The starting design is a 94-residue minibinder that lays two helices against a NUDIX domain-containing protein from Rhizobium. All structures and binding outcomes here are computed predictions, not measurements.

Target sequence: MKAMLEEEHRTAAGASPLARDVRQAGAICYRRNKNGDLRILLVGSRRNGRWGVPKGHLDPGETTAAAALREAFEEAGVEGSVDPDVFGSFSYRKDSTPHRYSVSVHLLEVSRMTTEFPEKAMRKQKWFPPKIAIRDVAQPGLRTLLQRLR

Starting binder: DEDDEALTDEERAELRFMHELFGSLIEQAAYALQKILRKIFRLAKRADGENKAVLEAMYNLVLAMLFALEELYDFGDNYFDRLDEEDRERRRRR

Co-folded model of the target and the binder:
Amino acid sequence: MKAMLEEEHRTAAGASPLARDVRQAGAICYRRNKNGDLRILLVGSRRNGRWGVPKGHLDPGETTAAAALREAFEEAGVEGSVDPDVFGSFSYRKDSTPHRYSVSVHLLEVSRMTTEFPEKAMRKQKWFPPKIAIRDVAQPGLRTLLQRLR
Amino acid sequence: DEDDEALTDEERAELRFMHELFGSLIEQAAYALQKILRKIFRLAKRADGENKAVLEAMYNLVLAMLFALEELYDFGDNYFDRLDEEDRERRRRR
């Protein structure tokens, strides 16, 4: 029994018994400059600085829109108006875990950037033109969503 | 002899299983520390005097713990990436 269970744990890297589907929400934070040009706020991952959107787990009872707005503030100091409808979704995996993360993405029109927010010390952030944001984001599914922006 | 200290295939498999287990546990710990960090931040914003100073010190300690966990992950991931590449090269030679 023990040996069979241990062998089962070793037999499928992509189908590990430890694997979980993890639900997240995130926000494409955007604004327009004085010329009307679209700008996208991206944040760097804590580990390697790879560009993405603010995102995280849902709290109990939280809608994906509420979670997207909350994560945008906590990770990037963003305040603004979140679209209650899901714009799209993408999935990703982390090298360090067998989990699959599914991210419901909302559009968030930024009205203000705060200077004091919980994760200021943890992540870089930068405003990008859409073409550069599309080129530089790490996740292919997120890139596809950014390509849909108008 | 340096080759006598090389890991066997069984030892490599056990280390990979342990790494996967640690990765899952460390991610859970990092998530908990992230939630704690956010709560300490809010409390420190509302506090004053000695209470604020203590909460700010706690924030910095939790932040350091979170970065240390992520460095440990990166170190282990890099090590096992090298092991995986060596295993593929060995299989190609056979």

On the binder's first helix, E27 forms a salt bridge with target K94, Y31 rests against target H57, and Q34 hydrogen-bonds to target E119. Further along, R38 reaches the target's glutamates E71, E74, E75 and E119, while F41 covers target E116, F117 and P118. On the second helix, L63 and L66 meet target M122, and Y73 lies against target R47 and S96.

## Round 1: H19Y

Introducing H19Y leaves predicted affinity about the same. The histidine, on the first helix, has no stable partner, and the larger tyrosine only grazes target S96. The starting design remains the baseline.

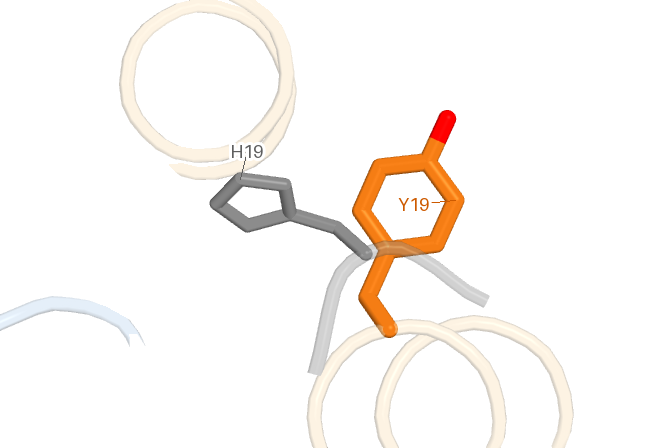
H19Y, with the old side chain gray and the new one orange; target residues, blue in close-ups, are too distant to appear here. Throughout, dashed lines are the polar contacts of just the one model drawn; some don't hold up in repeat predictions, and the text doesn't count them.

## Round 2: Y31L

The Y31L variant is a stronger predicted binder than the baseline. Leucine rests against target H57, as tyrosine did. Elsewhere, binder E27 settles against target Y101, while binder L37 leaves target M122. A smaller hydrophobic side chain may let the helix seat better. Y31L is carried forward.

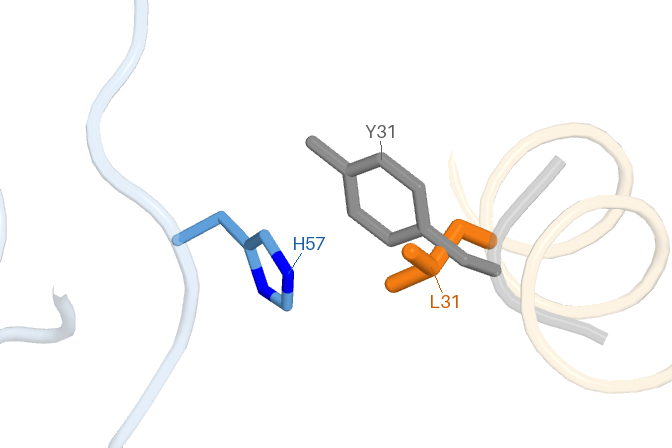
Y31L beside target H57.

## Round 3: S24T

With S24T, the modelled grip tightens. Both side chains, on the first helix, only brush target L18 and the loop from S96 to H99, so the contacts do not explain the gain. Threonine's extra methyl group may fill a little space. S24T joins the baseline.

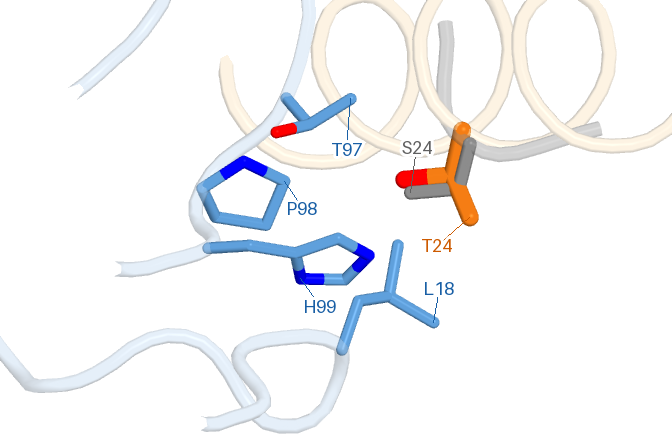
S24T with target L18, T97, P98 and H99.

## Round 4: E20R+D74Y

The computed verdict on E20R+D74Y is neutral for binding. Arginine stays against target P98 but gives up glutamate's hydrogen bond to target S16 and brings a positive charge near target R93. On the second helix, tyrosine replaces a salt bridge to target R47 with packing, while binder E71 picks up a bridge to that arginine. Gains and losses may cancel, and neither substitution is kept.

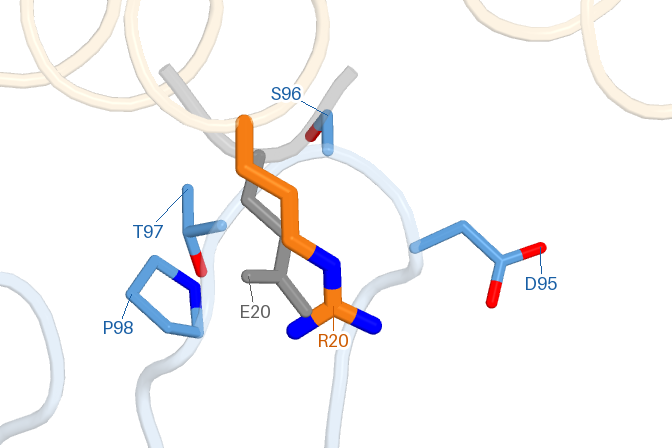
E20R, with the old binder laid onto the new pose, near target D95, S96, T97 and P98.

## Round 5: D81F

Against the baseline, D81F likely ties on predicted binding. Neither aspartate nor phenylalanine holds a lasting target contact from this spot on the second helix, which may be why such different chemistry matters so little. The baseline stands.

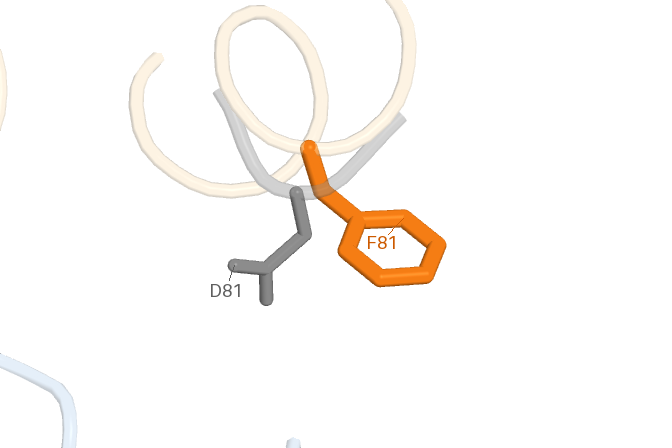
D81F, with no target residue near enough to draw.

## Round 6: H19Y

Introducing H19Y, now alongside L31 and T24, keeps predicted affinity roughly level. Either ring merely skims target D95. Elsewhere, binder D77 approaches the like-charged D95, and binder Y73 loses its hydrogen bond to the backbone of target S96, at no apparent net cost. Histidine stays.

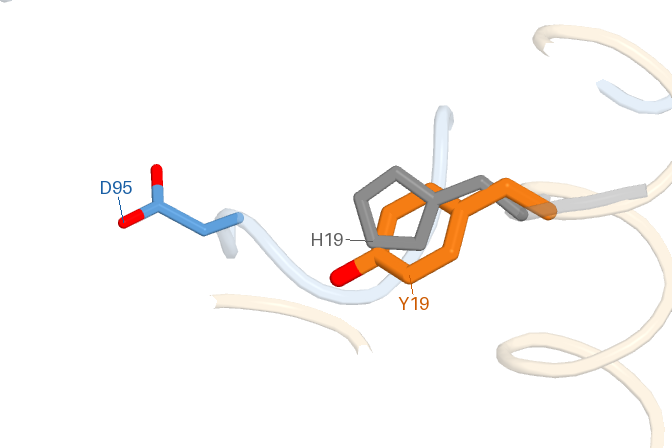
H19Y near target D95.

## Round 7: E20L

The E20L variant is predicted to bind more weakly than the baseline. Leucine preserves the contact with target P98 but cannot hydrogen-bond to target S16. That loss is a plausible cause, although R20 also lacked the bond in round 4, where other changes may have compensated. The substitution is dropped.

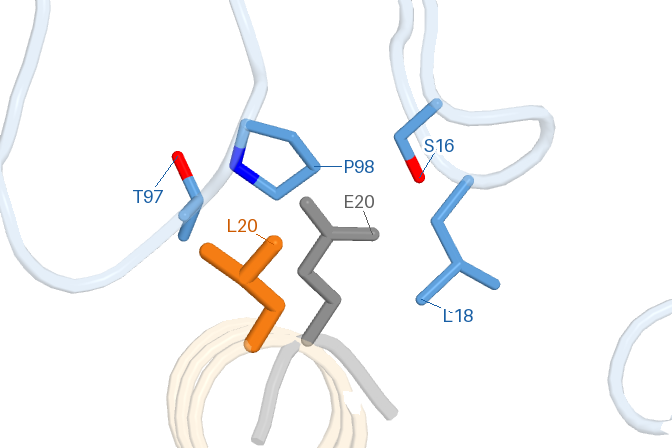
E20L with target S16, L18, T97 and P98.

## Round 8: E27W

With E27W, the modelled grip loosens sharply. Glutamate pairs with target K94, hydrogen-bonds to target Y101, and nestles against that tyrosine and target T97. The variant cannot be placed reliably, so its contacts are unknown. A bulky, uncharged indole forfeits the salt bridge and may crowd the site. E27 stays.

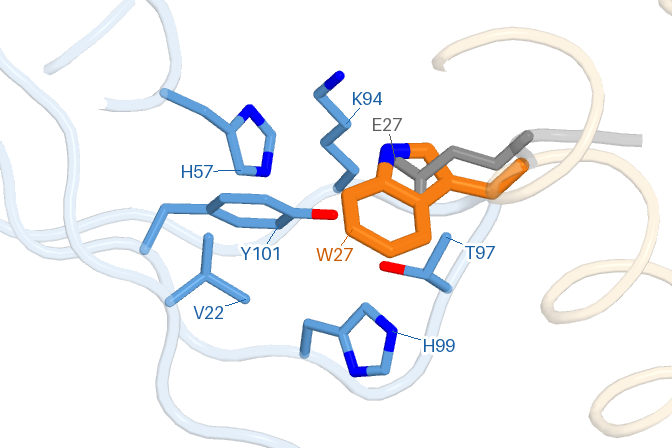
E27W among target V22, H57, K94, T97, H99 and Y101.

## Round 9: F41L

F41L is predicted to be strongly destabilizing for binding. Phenylalanine spreads across the target loop of E116, F117 and P118, whereas the leucine variant yields no trustworthy arrangement. Since leucine is also hydrophobic, the loop probably needs the ring's broad, flat surface. F41 is retained.

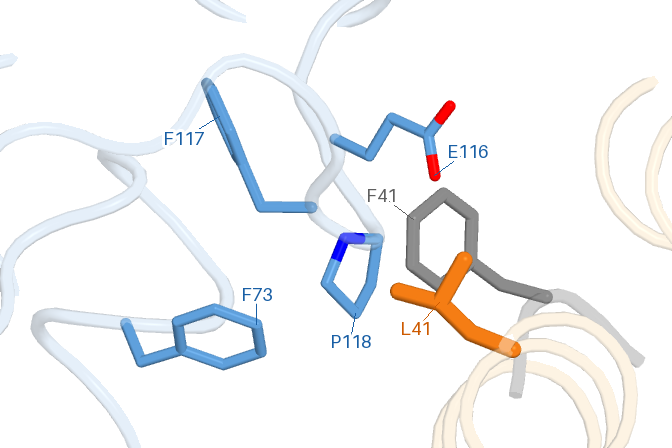
F41L with target F73, E116, F117 and P118.

## Round 10: K45M

K45M likely draws level with the baseline on predicted binding. Lysine, late in the first helix, makes only glancing contact with target E116, while methionine lies against it. The added packing may simply offset the loss of a positive charge near an acid. The baseline is unchanged.

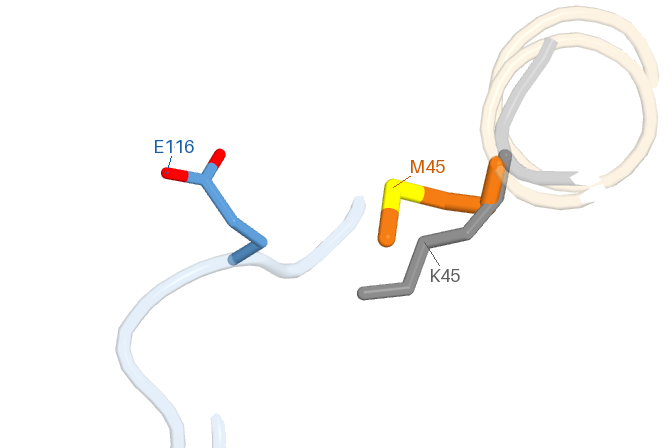
K45M beside target E116.

## Round 11: E27F+R38E

Introducing E27F+R38E greatly lowers predicted affinity, and no dependable pose emerges. Phenylalanine cannot reproduce E27's polar links to target K94 and Y101. R38, despite lying near target R70, bridges to the target's glutamate cluster, which would probably repel another acid. Either substitution could be responsible, and both are discarded.

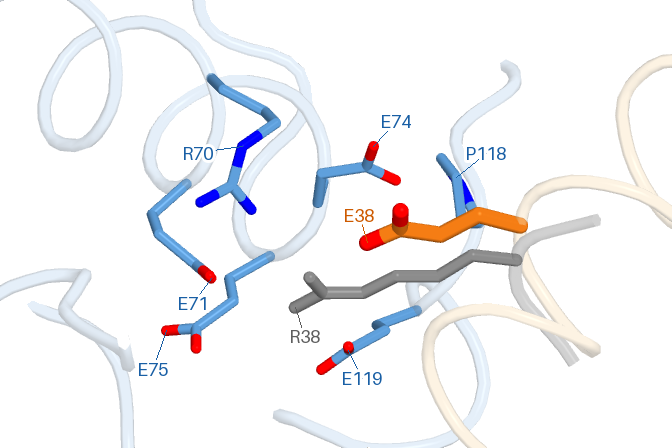
R38E, with the variant laid onto the earlier design's pose, among target R70, E71, E74, E75, P118 and E119.

## Round 12: E20Q+Y73Q

Set against the baseline, E20Q+Y73Q is a stronger predicted binder. Q20 sheds the charge yet keeps both the hydrogen bond to target S16 and the contact with target P98. Q73 still meets target S96 but loses tyrosine's bond to that backbone and its contact with target R47.

The second helix gains contacts elsewhere: L63 with target A121, D77 with target S96, and a salt bridge from binder E71 to target R47. Bridges from binder R38 to target E75 and binder E70 to target R46 disappear. The helix may sit better overall, but neither substitution can be credited alone. Both enter the baseline.

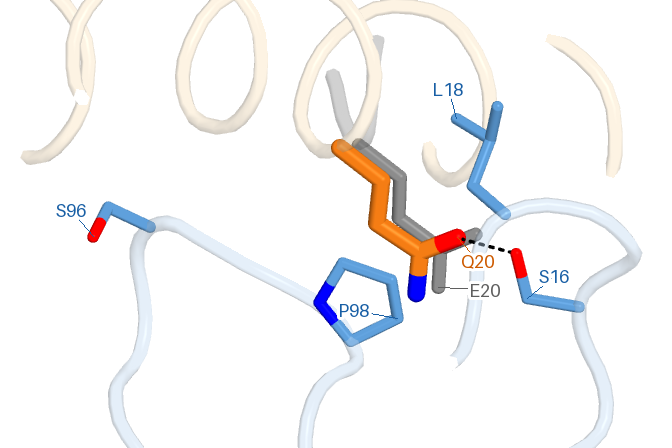
E20Q with target S16, L18, S96 and P98.

## Round 13: H19Y

With H19Y on this baseline, the modelled grip loosens. Histidine only brushes target D95 and S96, while tyrosine presses against them. Binder Q20 gains contact with target T97 but loses its bond to target S16, and binder D77 shifts from target S96 to D95. A ring tolerated earlier may now sit close enough to disturb its neighbours. It is not kept.

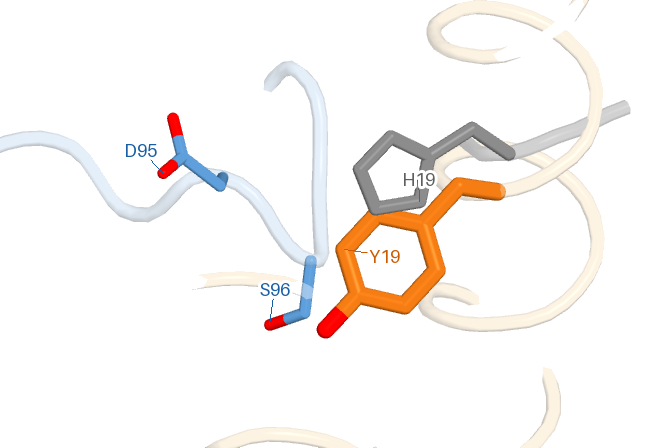
H19Y beside target D95 and S96.

## Round 14: H19Y+Q34K

The computed verdict on H19Y+Q34K is destabilizing for binding. Tyrosine again leans on target D95 and S96, and the bond from binder Q20 to target S16 is lost. Lysine gives up glutamine's hydrogen bond and packing with target E119 and sits near the positive target R123. That looks unfavorable, but H19Y already loses alone, so lysine's share is uncertain. The baseline holds.

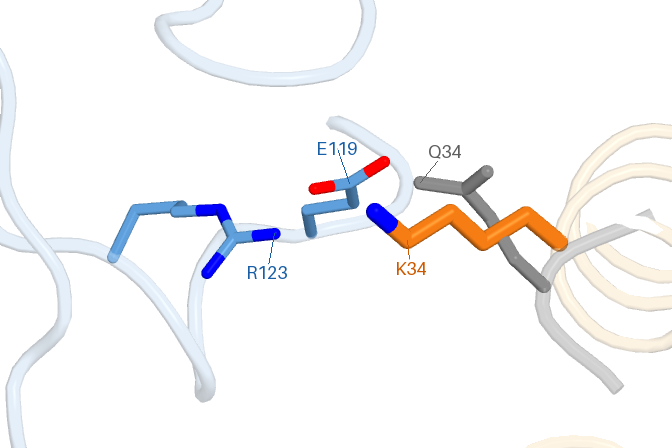
Q34K with target E119 and R123.

## Round 15: F17Y+H19Y

Against the baseline, F17Y+H19Y likely loses on predicted binding. On the first helix, Y17 covers target P17 and L18 as phenylalanine did. Y19 bears more firmly on target S96 than histidine does, and binder D77 again moves to target D95. The resemblance to round 13 suggests H19Y is the cause, though F17Y is untested alone. Neither is adopted.

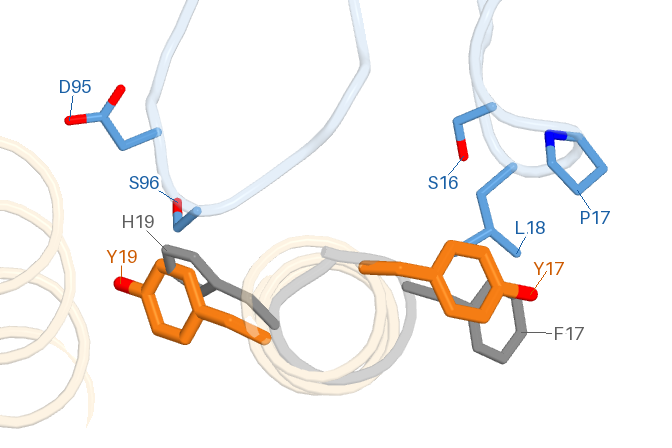
F17Y+H19Y with target S16, P17, L18, D95 and S96.

## The resulting design

The best design is E20Q+S24T+Y31L+Y73Q. It has a confidently modelled interface and is predicted to bind far better than the start.

Final binder: DEDDEALTDEERAELRFMHQLFGTLIEQAALALQKILRKIFRLAKRADGENKAVLEAMYNLVLAMLFALEELQDFGDNYFDRLDEEDRERRRRR

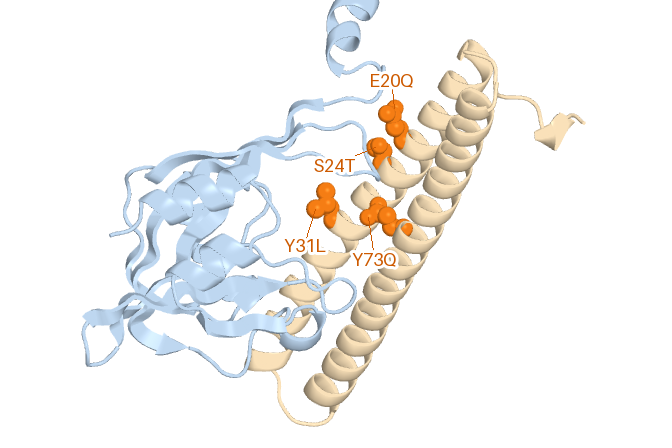
The final complex, with the target pale blue, the binder pale orange, and side chains that differ from the start as orange spheres.

The predictions favor a first helix anchored by glutamate at 27, facing target K94 and Y101, and phenylalanine at 41, against the target's E116 to P118 loop. Arginine at 38 and glutamine at 34 complement the target's acidic patch, though neither is varied alone. Leucine is preferred to tyrosine at 31, and threonine to serine at 24. Position 20 appears to suit a polar side chain that reaches target S16, with glutamine favored when paired with glutamine at 73. On the second helix, the best design sets hydrophobic L63, L66 and F67 around target M122, and acidic E71 and D74 against target R47.

The predictions argue against bulky aromatics at 27, leucine at 20 or 41, and tyrosine at 19 once Q20 and Q73 are present. More tentatively, they disfavor an acid at 38 and lysine at 34.